Variants of a minibinder against a DUF86 domain-containing protein

The binder covered a largely helical surface of a DUF86 domain-containing protein from Verrucomicrobiota, where a hydrophobic patch lay beside a stretch rich in aspartate and glutamate. The first helix of the 63-residue minibinder rested on the patch, and its third helix ran along the acidic edge. All structures and binding outcomes here were predicted by computation, and none was measured.

Target sequence: MSRDKLYLRDILDSALLIQSHLAGLTQDSFQADIKTQDAVIRRFEIIGEAANRLSPEAQAAMPEVPWKLVRGMRNILAHDYDDVDLEEVWETAQHDLDGMIQVVGKFLTASAD

Starting binder sequence, the initial running best: LGLAMKVMILIQAAKQAESPAERRRAIAAVKRRLAYVERNADPGLPVTQSALRRLRKAIRRYQ

The two are predicted to dock like this:
């Protein structure tokens, strides 16, 4: 139970690191940058793993986050590089991270007492 | 929230399919999601247009 904040911190920090790694890049430059690709994919795996360990109660407290989908990311990203579609990784980072950061960050701030 | 992530998971399932039966099921799921997005999502949003393009591309690539 008390470990939920640790998992949520892992999720938040990893999402922010993805955004930091991609800052200033284009999709084309990302697809040419294996080092950045590895860093981003690893952070998505960490997010999925942390979400898998998160209690049902914590997930229910943040229903805006599609936790079932977040948990599934670990399984699809744990394969070899050749199996990961980099366009999909890029699009997910561009469209879904802001909302998750906002919701998780707000929850952690509200419960920091 | 999660439209791009949902699309990614479906497309990756099709890409990673290890049998023809698994691939057919994964492509069926991609097709159902495409129909859902066409029917329900706001076509004026960039995230919707990206999803439509990626789902259609996956059908062409993996079917």

1. With I9H and V47I, the binder was predicted to grip the target better. Ile9, in the binder's first helix, had rested against target Leu69 and Ile76. His9 kept both, reached Gly72 and Met73, and formed a hydrogen bond to the Leu69 backbone, which an isoleucine side chain cannot do. In the third helix, binder residue 47 lay against target His95 as either valine or isoleucine. The new contacts suggested histidine as the source of the gain, although the changes were not separated. This design became the running best.

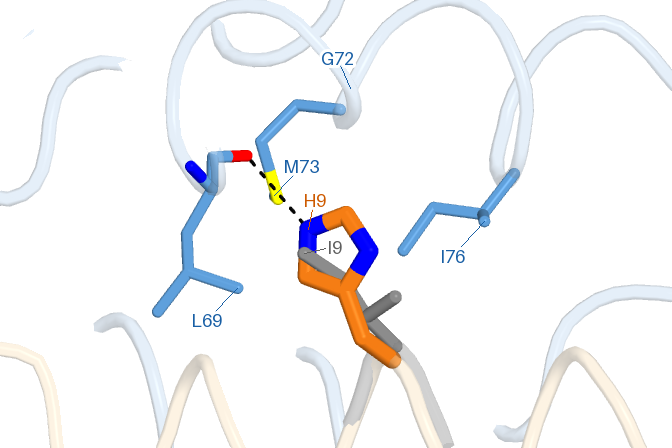
The I9H change, with the old side chain in gray, the new one in orange, and target Leu69, Gly72, Met73 and Ile76 in blue. Each close-up shows one of several predicted models, with close polar atoms joined by dashes; the text follows the consensus of the predictions, so the two can differ.

2. Predicted binding strength for the H9M variant was lower than for the running best. Met9 touched the same target residues as histidine but lacked the hydrogen bond to the Leu69 backbone. Other contacts shifted too, and binder Lys15 lost its bond to the backbone of target Asp82. Filling this space was apparently less useful without a polar group to anchor the side chain. His9 was kept.

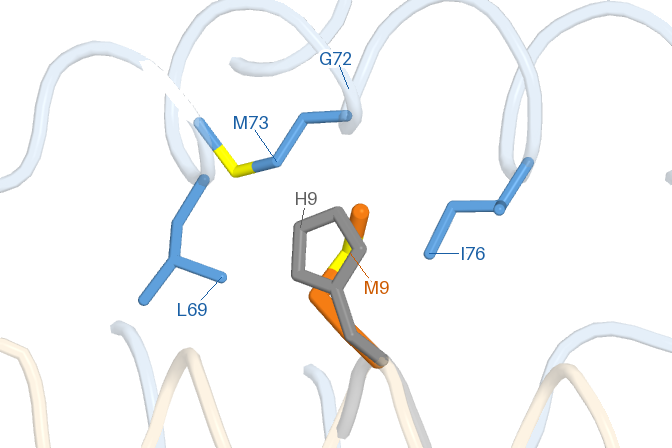
The H9M change beside target Leu69, Gly72, Met73 and Ile76.

3. Modelled engagement of the target by the variant carrying M8Y and Q16Y waned sharply. Binder Met8 had nestled among target Met73, Ile76, Leu77, Glu88 and Val89. Farther along the first helix, Gln16 had hydrogen-bonded to the backbone of target Ile76 and Asp83. The variant could not be placed reliably, so its contacts were unknown. A rigid tyrosine ring may have fitted poorly at either position, and neither change was retained.

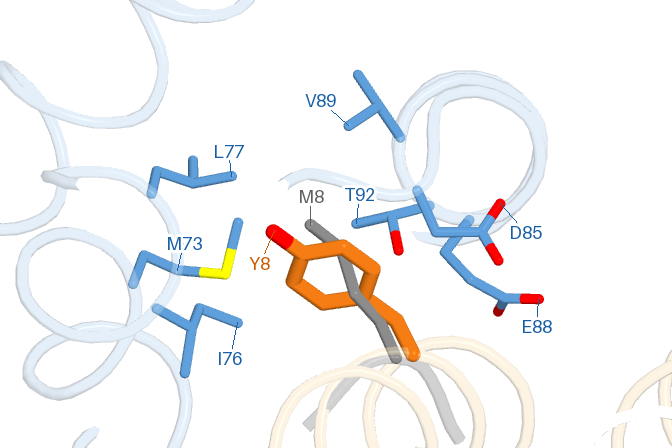
M8Y laid onto the earlier design's pose, with target residues including Met73, Ile76, Leu77 and Val89.

4. If G2Y and M8H were made, the binder was expected to bind the target far worse. Gly2, in the binder's opening loop, had made a backbone hydrogen bond to target Asp96, and no dependable model of the new complex emerged. Tyrosine might have restricted a loop shape that glycine allowed, while histidine would have brought a polar ring into the mostly hydrophobic surroundings of binder Met8. Either could have caused the loss, and the running best stood.

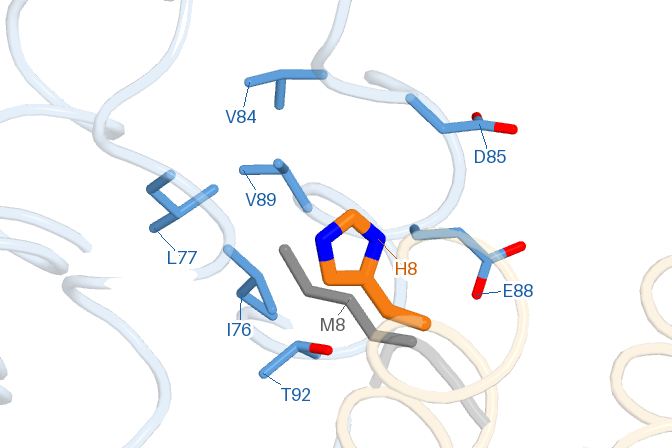
M8H superimposed on the earlier design's pose, near target Ile76, Leu77, Val89 and Thr92.

5. For predicted binding to the target, the pairing of L1N and H9V was strongly detrimental. Leu1, at the binder's tip, had leaned on target Val65, Pro66, Asp96 and Gly99. The variant's position was too uncertain to assign contacts. Asparagine would offer less hydrophobic surface than leucine, and valine could not reproduce the histidine's hydrogen bond to target Leu69, so both changes plausibly contributed. Both were dropped.

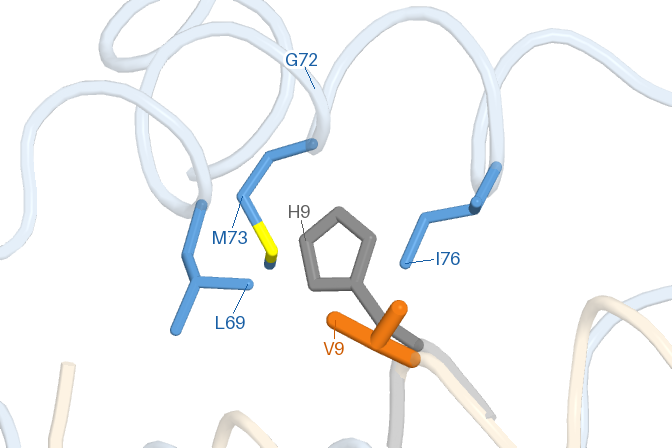
H9V laid onto the earlier design's pose, with target Leu69, Gly72, Met73 and Ile76.

6. With Q12M, the modelled binder gripped the target better. Gln12, in the binder's first helix, had touched target Ile76 and Val84 and hydrogen-bonded to the backbone of Asp83 and Asp85. Met12 gave up those bonds and settled against Ile76, Val84 and Asp85, while binder Met8 regained a contact with target Thr92. Between isoleucine and valine, a flexible nonpolar side chain seemed to be worth more than glutamine's bonds, perhaps because burying an amide means stripping away its water. This design became the running best.

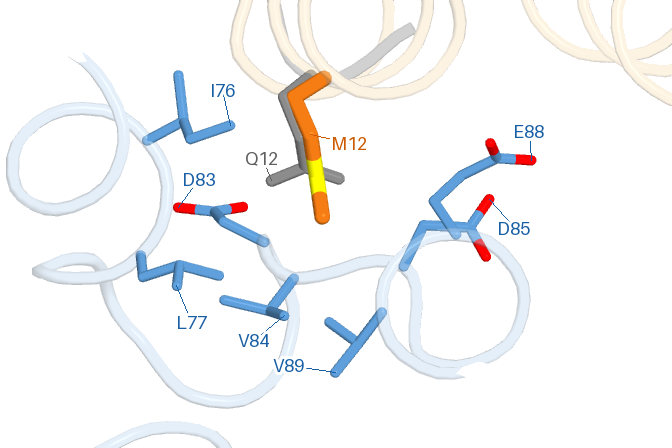
The Q12M change among target residues including Ile76, Asp83, Val84 and Asp85.

7. Computed binding strength for the R54D variant was far lower than for the running best. Arg54, in the binder's third helix, had stretched along target Glu87, Glu88 and Glu91, forming salt bridges with Glu88 and Glu91. The variant yielded no trustworthy bound structure. Charge reversal was the likely cause, since aspartate would remove the salt bridges and face a cluster of like charges. Arg54 stayed.

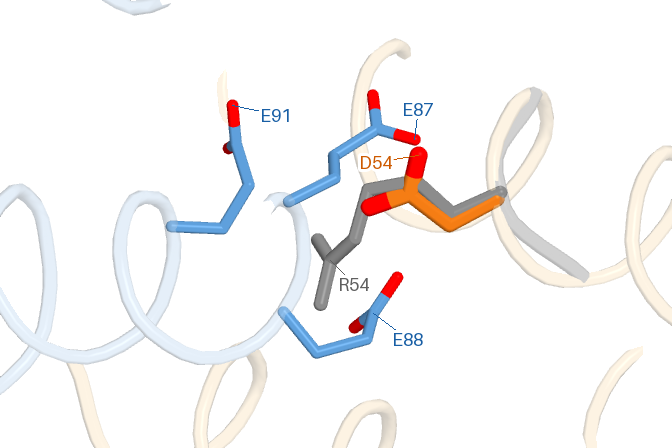
R54D overlaid on the earlier design's pose, facing target Glu87, Glu88 and Glu91.

8. Predicted engagement of the target by the variant with I11V and I47V intensified. Each shorter side chain kept its partner, Val11 in the first helix against target Glu88 and the restored Val47 against target His95. Elsewhere, the backbone of binder Ala4 gained a hydrogen bond to target Thr92, and the salt bridge to target Glu91 passed from binder Arg54 to Arg53. The helices may have settled a little differently, but the contacts at the changed positions did not explain the gain. Both changes were carried forward in the new running best.

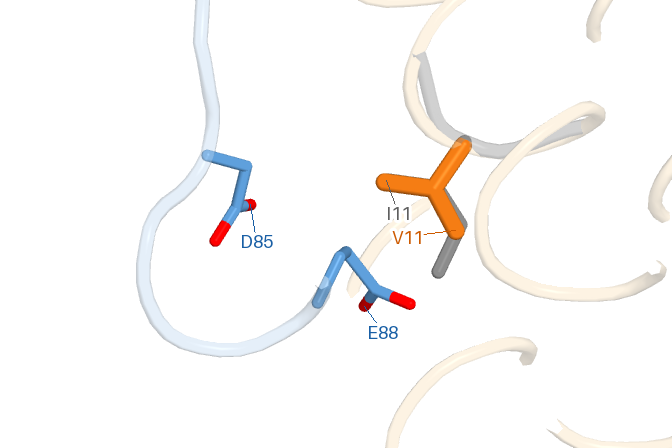
The I11V change next to target Asp85 and Glu88.

9. If M5E was made, the binder was predicted to bind the target much worse. Met5, early in the binder's first helix, had been surrounded by target Leu69, Val70, Met73, Thr92 and Asp96, with its backbone hydrogen-bonded to Asp96. Where the variant would sit remained unresolved. Glutamate would have pushed a charge into a largely nonpolar site next to an aspartate, probably incurring both dehydration and repulsion. Met5 was retained.

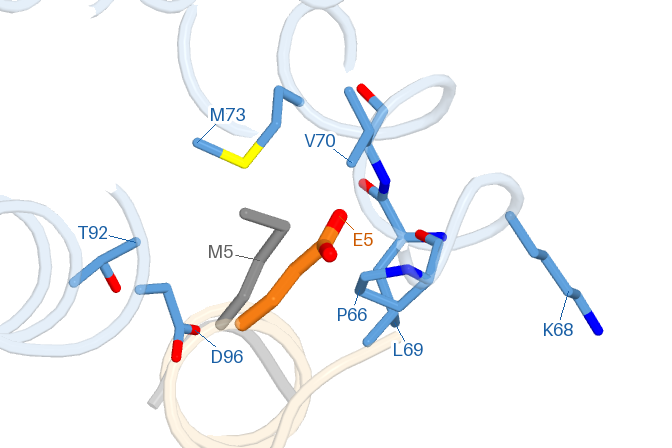
M5E laid onto the earlier design's pose, with target residues including Leu69, Val70, Met73, Thr92 and Asp96.

10. For computed binding, M8S together with R54E was severely detrimental. No reliable arrangement of the complex was obtained. Serine was probably too small and polar to fill the space that binder Met8 had occupied, and glutamate at position 54 would have confronted target Glu88 and Glu91 with their own charge. The share of each change could not be determined, and neither was kept.

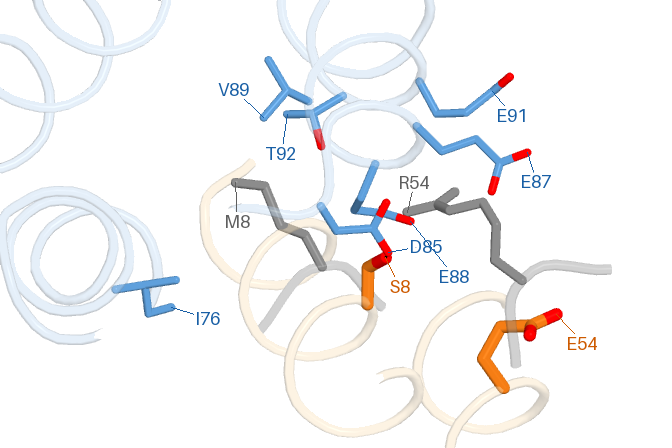
The M8S and R54E changes, with target residues including Ile76, Glu88, Val89 and Glu91.

11. With R54Q and R61H, the binder was expected to grip the target worse. Gln54 stayed against target Glu87 and Glu88 and hydrogen-bonded to Glu87, but the salt bridge to Glu88 disappeared, as did that between binder Arg53 and target Glu87. Near the end of the third helix, binder Arg61 had only grazed target Asp85, and His61 found no lasting partner. Both changes removed positive charge near an acidic surface, which could account for the decline. The running best was unchanged.

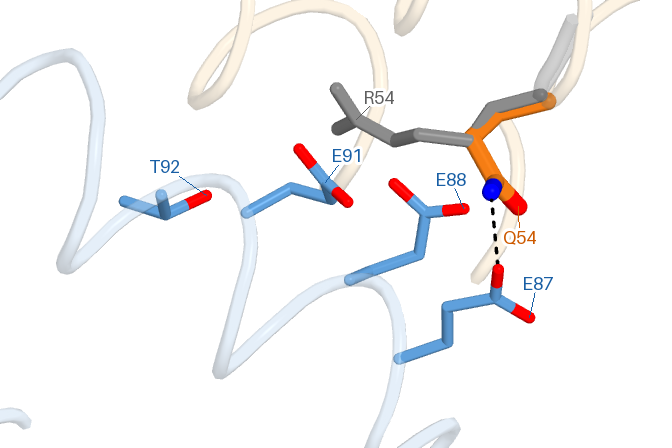
The R54Q change beside target Glu87, Glu88, Glu91 and Thr92.

12. Predicted binding strength for the R25A variant seemed about level with the running best. Position 25 lay in the binder's second helix, where neither arginine nor alanine made persistent contact with the target. A positive charge away from the interface apparently mattered little. The change was not carried forward.

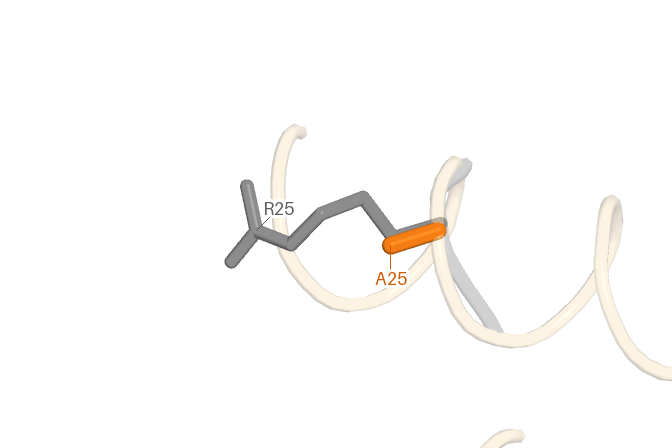
The R25A change, with no target residue near enough to be drawn.

13. When H9M was made in the running best that now carried Val11, Met12 and Val47, modelled engagement of the target waned. Met9 touched only target Gly72 and Ile76, losing both the backbone hydrogen bond and the packing against Leu69 and Met73. The agreement with design 2 strengthened the inference that histidine suited this site by combining close packing with a polar bond. His9 remained.

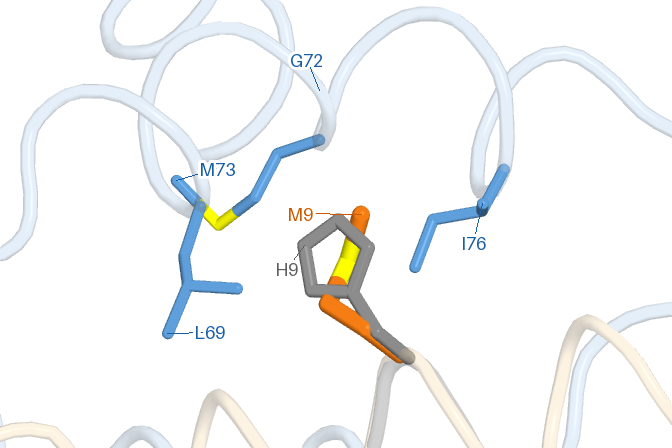
H9M in the later binder, with target Leu69, Gly72, Met73 and Ile76.

14. If L3F and S50E were made, the binder was computed to bind the target far worse. In the binder, Leu3 of the first helix had just brushed target Asp96, while Ser50 of the third had hydrogen-bonded to target Glu91. The new contacts could not be established because the placement was uncertain. Repulsion between binder Glu50 and target Glu91 was a reasonable explanation, though the bulk of phenylalanine could not be excluded. Both changes were set aside.

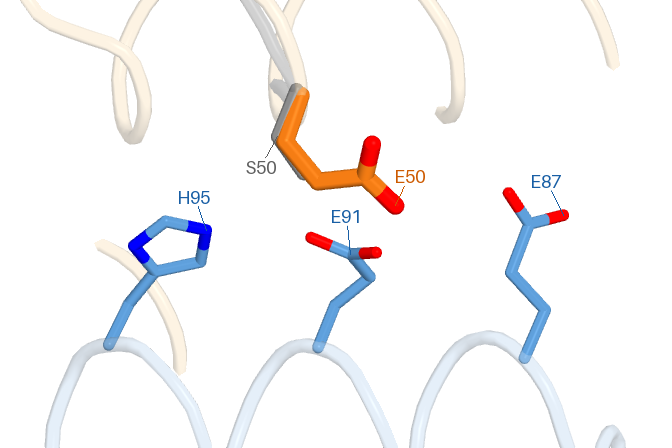
S50E superimposed on the earlier design's pose, near target Glu87, Glu91 and His95.

15. For predicted binding to the target, K15M with V47A was highly detrimental. Lys15, late in the binder's first helix, had hydrogen-bonded to the backbone of target Asp82 and lain along Asp83, Val84 and Asp85. Met15 held no stable contact, and binder Ala47 scarcely reached target His95. The design thus lost a positive charge beside aspartates as well as packing from the third helix, and either may have mattered. The running best stood.

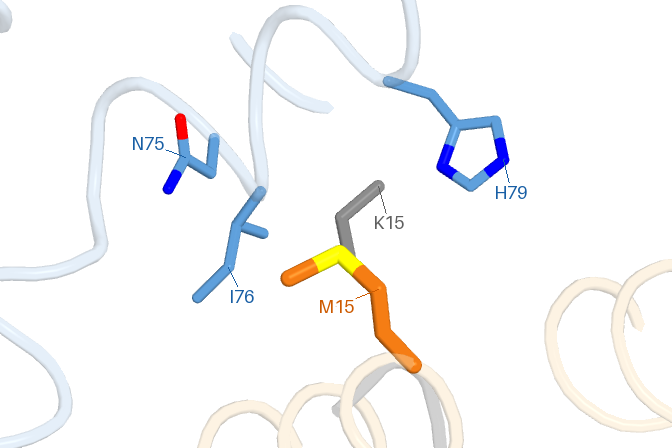
K15M, with the old binder laid onto the new pose and target Asn75, Ile76 and His79 drawn.

16. With L3F and R54P, the binder was predicted to grip the target much worse. The variant had no well-defined position on the target. Proline would have removed the salt bridge from binder Arg54 to target Glu88 and, lacking a backbone amide hydrogen, could have disrupted the third helix. L3F was never tried alone, so its part remained open. Neither change was adopted.

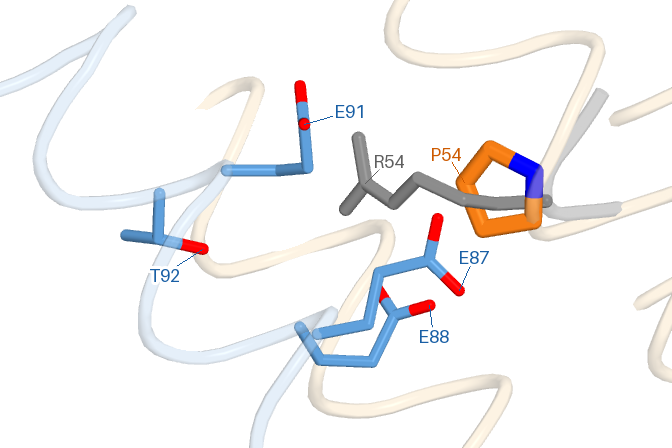
R54P laid onto the earlier design's pose, with target Glu87, Glu88, Glu91 and Thr92.

The overall best was design 8, which differed from the start by I9H, I11V and Q12M. Its predicted binding was far better than that of the starting binder, and its interface was modelled with confidence.

Final binder sequence: LGLAMKVMHLVMAAKQAESPAERRRAIAAVKRRLAYVERNADPGLPVTQSALRRLRKAIRRYQ

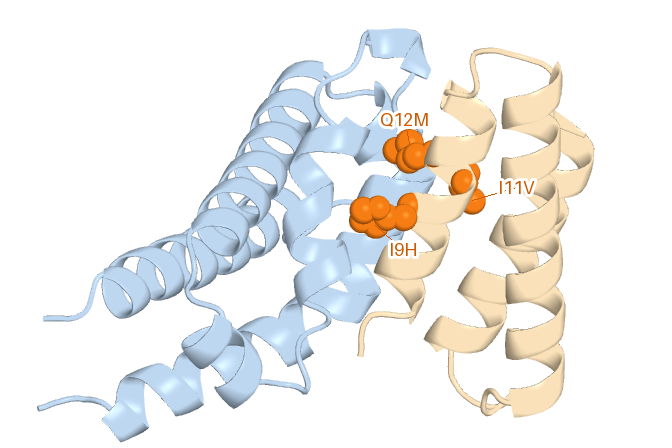
The whole final complex, with the target in pale blue, the binder in pale orange, and the side chains changed by I9H, I11V and Q12M as orange spheres.

Against this target, the predictions favored a first helix with flexible, nonpolar methionines at binder positions 5, 8 and 12, covering the target patch around Leu69, Met73, Ile76, Val84 and Val89. Single changes supported this at positions 5 and 12, whereas position 8 was altered only alongside others. At binder position 9 they preferred histidine, which packed on the patch and also bonded to the target backbone. On the third helix they favored arginine at position 54, flanked in the model by binder Arg53 and Lys57, opposite target Glu87, Glu88 and Glu91. Paired changes gave less direct support for valines at binder positions 11 and 47 and for keeping Leu1, Gly2, Lys15, Gln16 and Ser50.

The predictions argued most clearly against an acidic side chain at binder position 5 or 54, and against exchanging His9 for methionine. Designs with a ring or a small polar residue at position 8, glutamate at 50, or glutamine or proline at 54 also fared worse, though each carried a second change.